Side-chain replacements in a nanobody against a bacterial MmcQ/YjbR family DNA-binding protein

The target, an MmcQ/YjbR family DNA-binding protein, had this sequence: MEHPPPAELTDPDLIALRDFALGLPDAVETLPWGERAWGVRKKNFAFFHTGEHGVSLTCKLPESRYAVEHLPYVKPAGYNLGKSGWMTATIPPGEKVPVDELLDWLDESYRAVAPKTLVKALDARET

The starting nanobody, numbered sequentially rather than by an antibody scheme, was: QVQLVESGGGLVQAGGSLRLSCAASGYTSDLYMMGWFRQAPGKEREGVAAMNLMRGVTLYADSVKGRFTISRDKGKNTVYLQMDSLKPEDTATYYCAAADMETSTEEDYHWGQGTQVTVSS

All structures and binding outcomes described here are computational predictions, and none comes from an assay.

1. N52→S, in CDR2 of the starting nanobody, was predicted to be deleterious. The asparagine had formed a hydrogen bond with target E35, whereas the shorter serine made no lasting contact with the target. That lost bond was the visible difference, though not necessarily the cause. The starting design remained the reference.

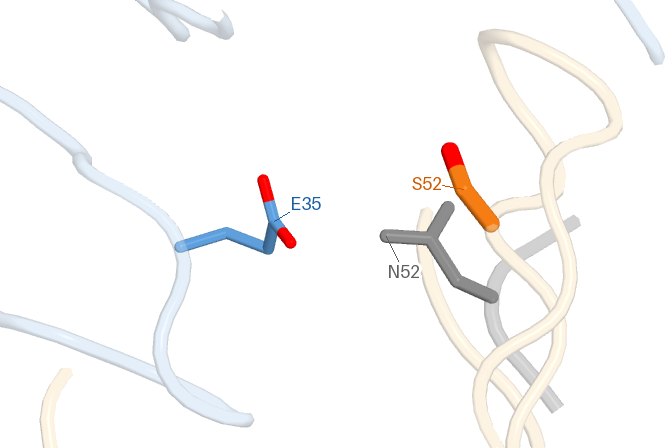
N52→S is shown near target E35, with the old side chain in gray, the new one in orange and target residues in blue. Throughout, dashed lines are the polar contacts of just the one model drawn; only those that persist from model to model count as bonds in the text.

2. With M101→V, in CDR3, the modelled interaction got stronger. Like methionine, valine lay against target F47, L81 and W86 and made a backbone hydrogen bond to target N44. Elsewhere, framework Y60 gained a backbone hydrogen bond to target H3. A compact, branched side chain may have served this hydrophobic patch with less flexibility to lose on binding. The candidate became the reference.

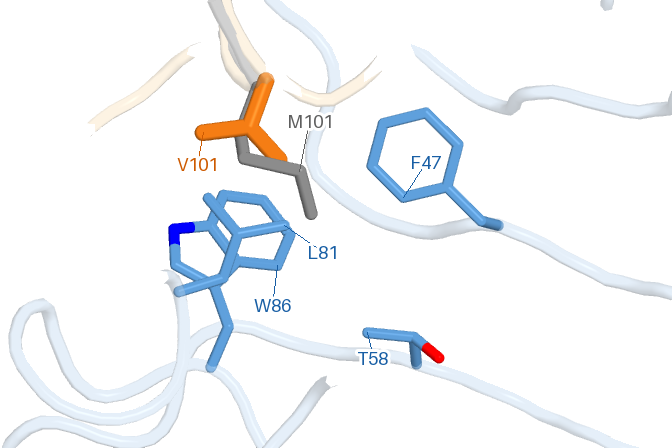
M101→V is shown with target F47, T58, L81 and W86.

3. V101→D was predicted to destabilize the complex severely. Valine had rested against target F47, L81 and W86, but with aspartate the nanobody could not be placed reliably, so no new contacts could be assigned. Stripping water from a carboxylate to set it among nonpolar groups is costly, which probably accounted for the result. Valine was kept.

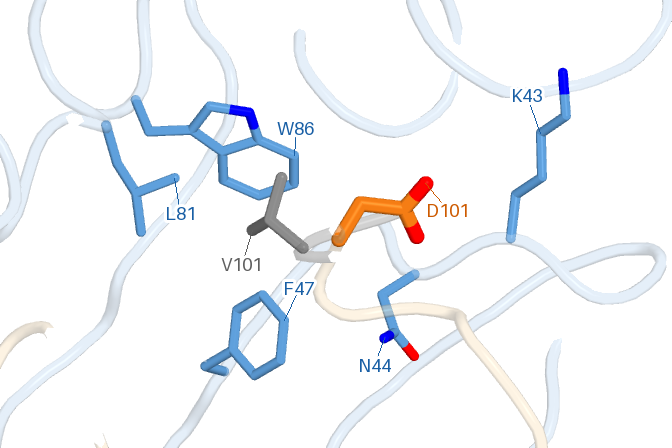
V101→D, laid onto the earlier design's pose, is shown with target K43, N44, F47, L81 and W86.

4. The CDR1 replacement L31→D made the modelled interaction weaker. Leucine had only grazed target Y79 and L81, while aspartate sat against L81, an unpromising neighbor for a charge. Binder R55 also lost its hydrogen bond to target H49, and framework E44 came near the like-charged target E2. Any of these changes could have contributed, and the reference stood.

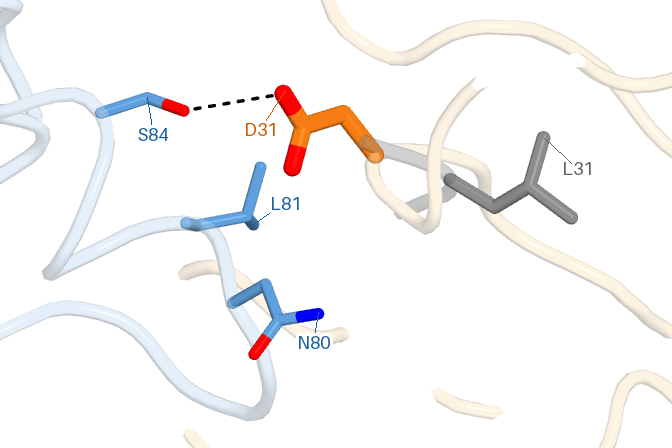
L31→D is shown with target N80, L81 and S84.

5. Y32→F, also in CDR1, was predicted to be deleterious. Phenylalanine preserved the tyrosine's contact with target F47 and added one with target P32, but the hydrogen bonds from binder N52 to target E35 and from binder Y60 to target H3 disappeared. The tyrosine hydroxyl had no evident partner on the target, so any benefit from it was probably indirect. Tyrosine stayed.

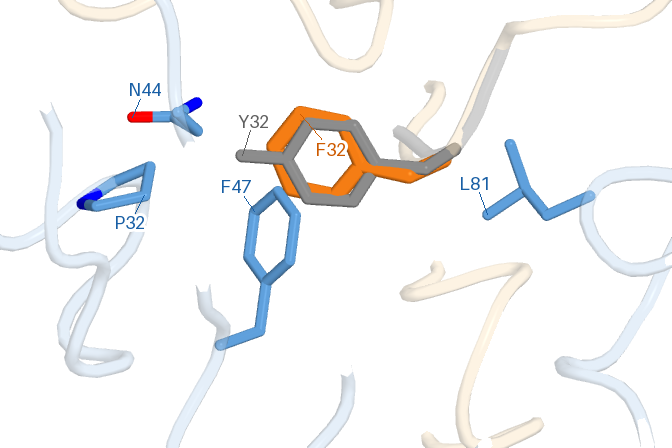
Y32→F is shown with target P32, N44, F47 and L81.

6. The modelled interaction also got weaker with Y32→H. The smaller, more polar ring still met target F47, although binder L59 lost contact with target E35 and binder Y60 lost its bond to target H3. Together with the phenylalanine result, this suggested that a ring beside F47 was not enough, and that tyrosine's combination of length and hydroxyl mattered. The replacement was dropped.

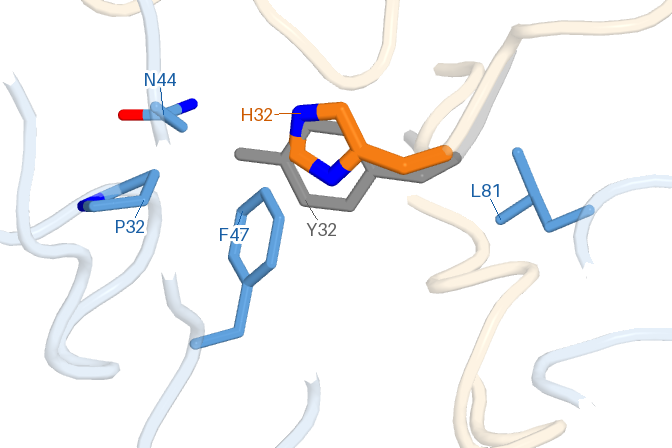
Y32→H is shown with target P32, N44, F47 and L81.

7. L53→Q, in CDR2, was predicted to destabilize the complex. Both side chains lay against target Y79, but the candidate lacked the bond between binder Y60 and target H3. A polar amide was plausibly a poorer partner for the aromatic ring than leucine's hydrocarbon, even with the contact preserved. Leucine was retained.

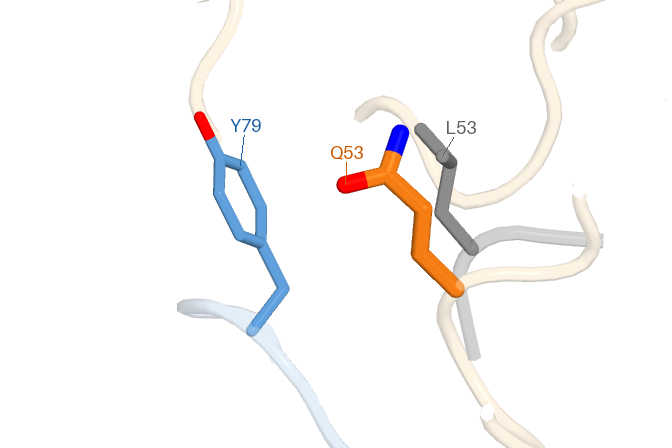
L53→Q is shown beside target Y79.

8. E102→D, in CDR3, was predicted to be neutral. Glutamate had formed a salt bridge with target K60 and a main-chain hydrogen bond with target N44. The shorter aspartate gave these up and paired with target K43 instead. Elsewhere, binder A97 and Y109 gained contacts with target W33, while binder D30 lost its hydrogen bond to target S84. One lysine apparently could stand in for another, but without a gain the reference kept glutamate.

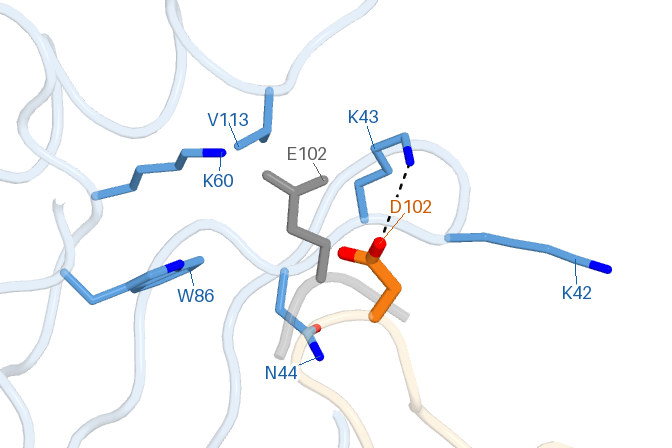
E102→D is shown with target K42, K43, N44 and K60.

9. N52→D was predicted to be beneficial. The asparagine's hydrogen bond to target E35 was lost, aspartate found no steady partner on the target, and binder L59 also lost contact with E35. The contacts did not explain the gain. Since serine and aspartate both gave up the same bond with opposite outcomes, that bond alone could not account for the preferences at this position. The candidate, carrying M101→V/N52→D, became the reference.

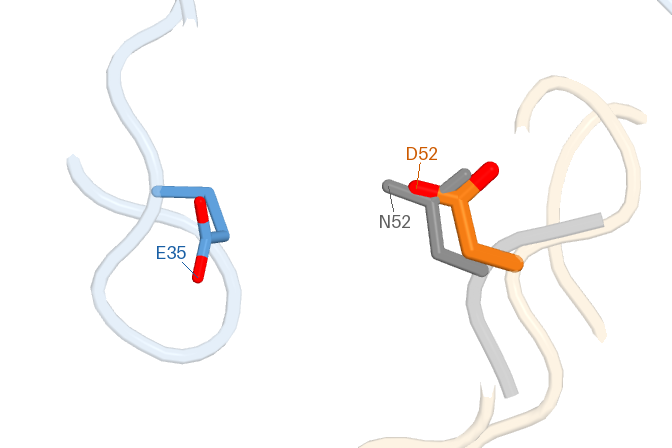
N52→D is shown near target E35.

10. With V101→Q, the modelled interaction got much weaker. Glutamine touched target K43 and W86 and hydrogen-bonded with target N44, but it abandoned valine's contacts with target F47 and L81. The nanobody shifted, and binder E102 lost its salt bridge to target K60. Added hydrogen bonding evidently did not make up for lost hydrophobic contact, so even an uncharged polar residue seemed unsuitable here. Valine remained.

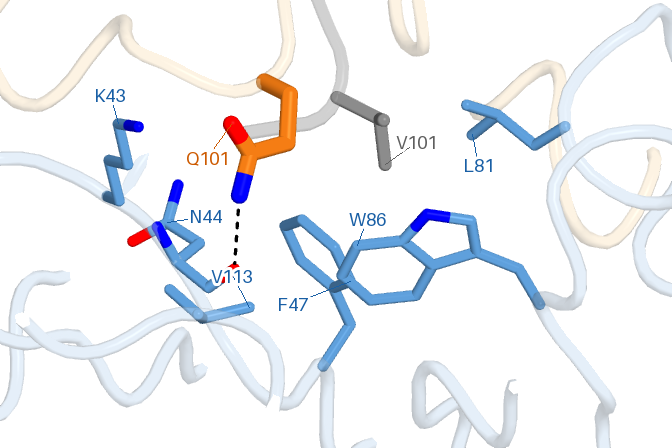
V101→Q is shown with target K43, N44, F47, L81 and W86.

11. S104→D, in CDR3, was predicted to be strongly deleterious. Serine had nestled against target K42 and K43 and hydrogen-bonded to their backbone. Aspartate kept only a nonbonded contact with K42, and binder E102 lost its links to target N44 and K60. Although the nearby lysines might seem to invite an acid, the site probably needed a small hydrogen-bond donor, a role that a carboxylate cannot fill. The reference was unchanged.

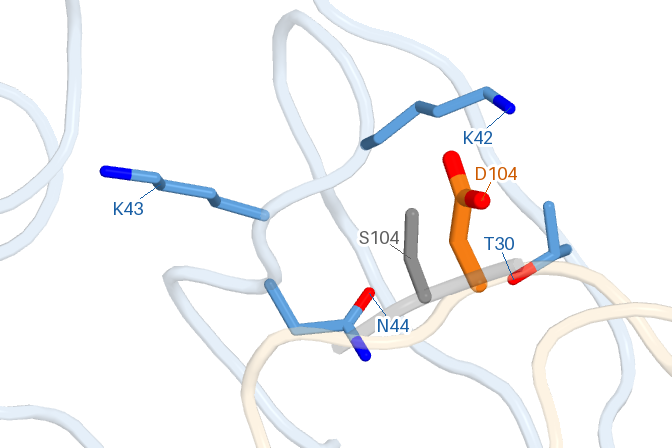
S104→D is shown with target T30, K42, K43 and N44.

12. E102→N made the modelled interaction weaker. The glutamate's salt bridge to target K60 and its main-chain bond with target N44 gave way to glancing contacts with target K42, K43 and N44. Aspartate, almost the same size as asparagine, had been tolerated in the earlier reference and had found a lysine partner. Negative charge therefore appeared to matter more than length, and glutamate was kept.

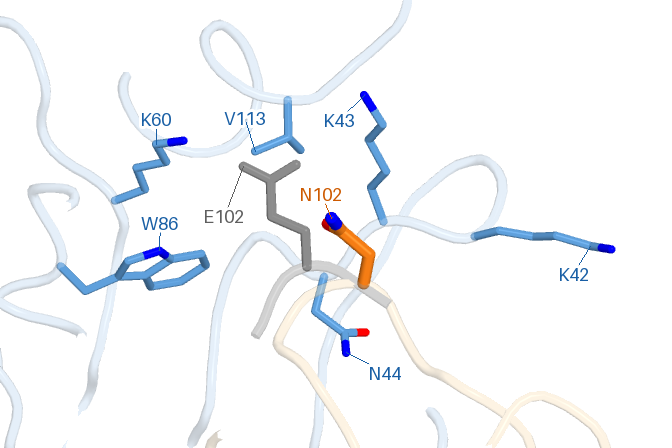
E102→N is shown with target K42, K43, N44 and K60.

13. L31→I was predicted to destabilize the complex. Leucine had lightly brushed target Y79 and L81, and isoleucine brushed only Y79. So small a change in contacts offered little explanation. Because both an acid and a hydrophobic isomer had fared worse, leucine's particular shape may have helped to arrange CDR1. It stayed in the reference.

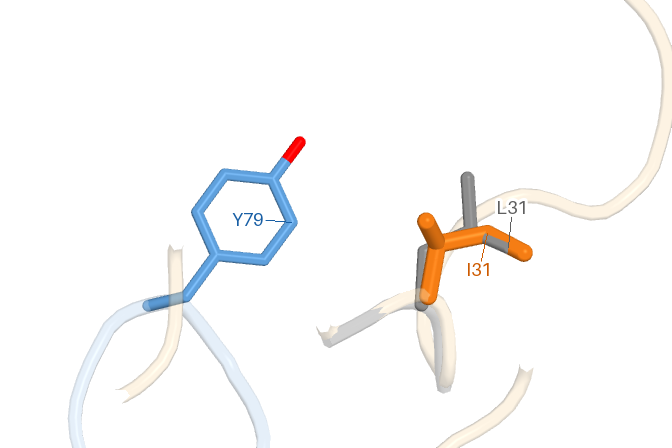
L31→I is shown near target Y79.

14. The modelled interaction got weaker with D30→R, in CDR1. Aspartate had formed a hydrogen bond with target S84, whereas arginine merely skimmed target L81. In CDR3, binder S104 also lost its hold on target K43. A short acceptor probably suited the serine hydroxyl better than a long cation did, although size and charge changed together and could not be separated. Aspartate was retained.

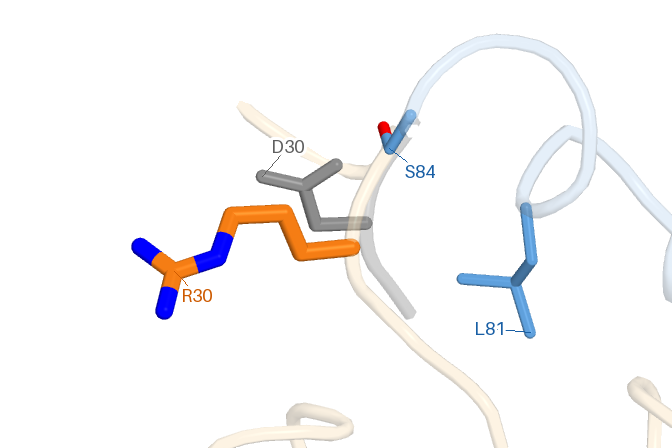
D30→R is shown with target L81 and S84.

15. V101→R was predicted to destabilize the complex greatly. Arginine still made backbone hydrogen bonds with target N44, but it lost valine's contacts with target F47, L81 and W86 and brought a positive charge close to target K43 and K60. Repulsion probably added to the cost. With acidic, neutral polar and basic replacements all faring badly, the common defect appeared to be the loss of a nonpolar side chain. The reference kept valine.

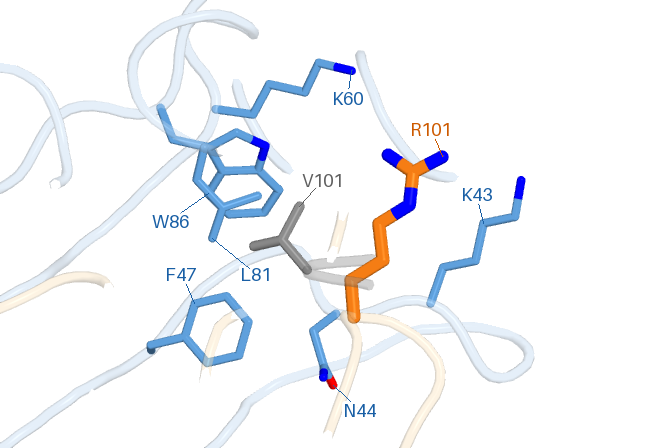
V101→R is shown with target K43, N44, F47, K60, L81 and W86.

16. R55→N, in CDR2, made the modelled interaction far weaker. Arginine had formed a salt bridge with target E35 while lying against and hydrogen-bonding to target H49. Asparagine scarcely reached H49, the nanobody moved, and binder D30 lost its bond to target S84. Arginine's reach and charge seemed to anchor this part of the interface, and it was kept.

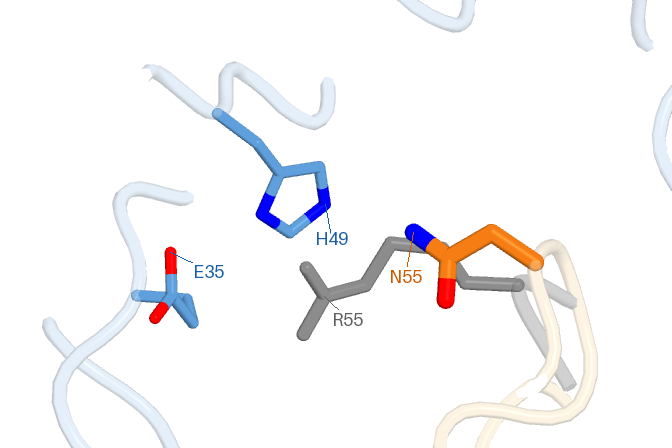
R55→N is shown with target E35 and H49.

17. Y32→F, now made in the reference containing D52, was predicted to be strongly deleterious. Phenylalanine again added target P32 to the existing contact with target F47. This time the nanobody shifted, binder V101 lost contact with target L81, and binder E102 lost its salt bridge to target K60. The hydroxyl may have helped indirectly to position the binding loops, with the cost of its removal depending on the surrounding sequence. Tyrosine remained.

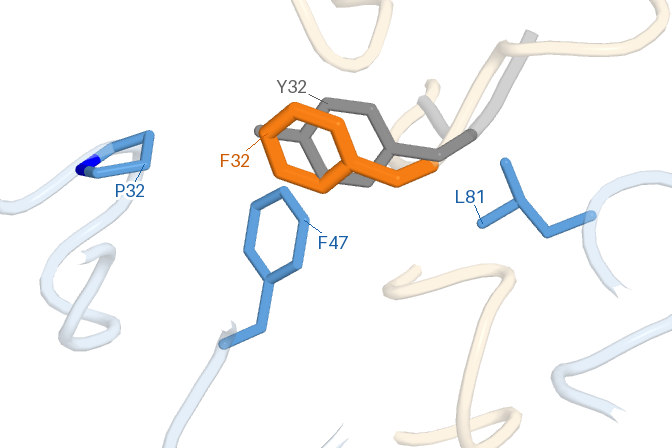
Y32→F is shown with target P32, F47 and L81.

18. With S104→E, the modelled interaction got weaker. Glutamate preserved serine's main-chain bond and close contact with target K42, along with a bond to the backbone of target K43, but lost the additional bond to the K42 backbone and the close contact with K43. Keeping more of this network may explain why it cost less than aspartate. Neither acid formed a salt bridge, and serine was retained.

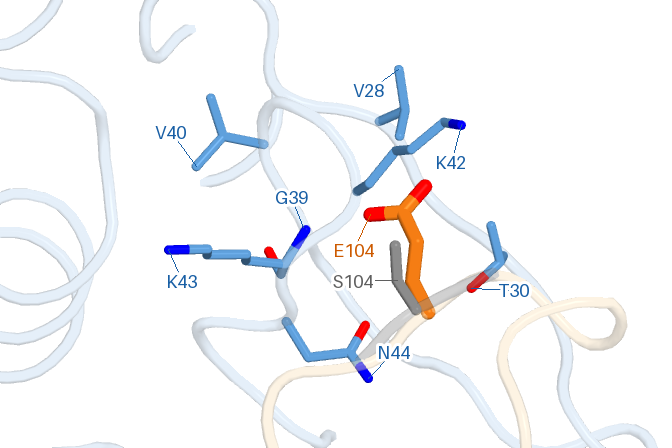
S104→E is shown with target T30, K42, K43 and N44.

The best design overall carried M101→V/N52→D. Its interface was modelled with confidence, and it was predicted to bind much more strongly than the starting nanobody. Its sequence was: QVQLVESGGGLVQAGGSLRLSCAASGYTSDLYMMGWFRQAPGKEREGVAAMDLMRGVTLYADSVKGRFTISRDKGKNTVYLQMDSLKPEDTATYYCAAADVETSTEEDYHWGQGTQVTVSS

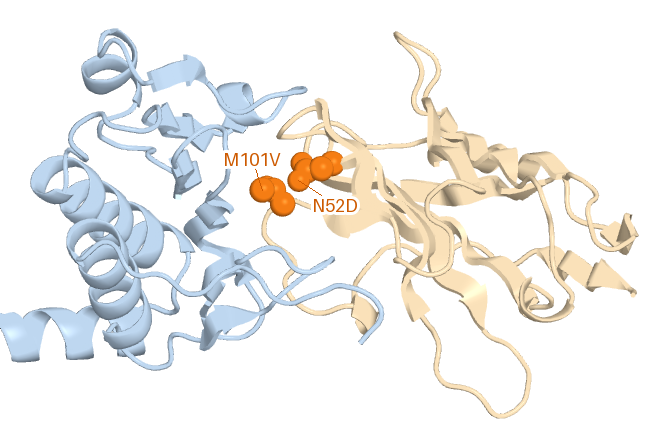
The whole final complex is shown with the target in pale blue, the nanobody in pale orange and the side chains that differ from the start as orange spheres.

Against this target, the predictions favored a compact hydrophobic residue at binder position 101, with valine meeting target F47, L81 and W86. Beside it, they favored an acid at 102 to pair with target K60 or K43, and serine at 104 to bond with the backbone of target K42 and K43. In CDR2, they favored arginine at 55 for target E35 and H49, leucine at 53 for target Y79 and, for reasons the contacts left open, aspartate at 52. In CDR1, the preferred residues were aspartate at 30 for target S84, leucine at 31, and tyrosine at 32 for target F47.

Binder M33, F37, A50 and L59 surrounded target W33, and binder M54 lay against target F47, T58 and L81, but these positions were never varied. The predictions argued most strongly against polar or charged residues at binder position 101, aspartate at 104, a short neutral residue in place of R55 and removal of the Y32 hydroxyl.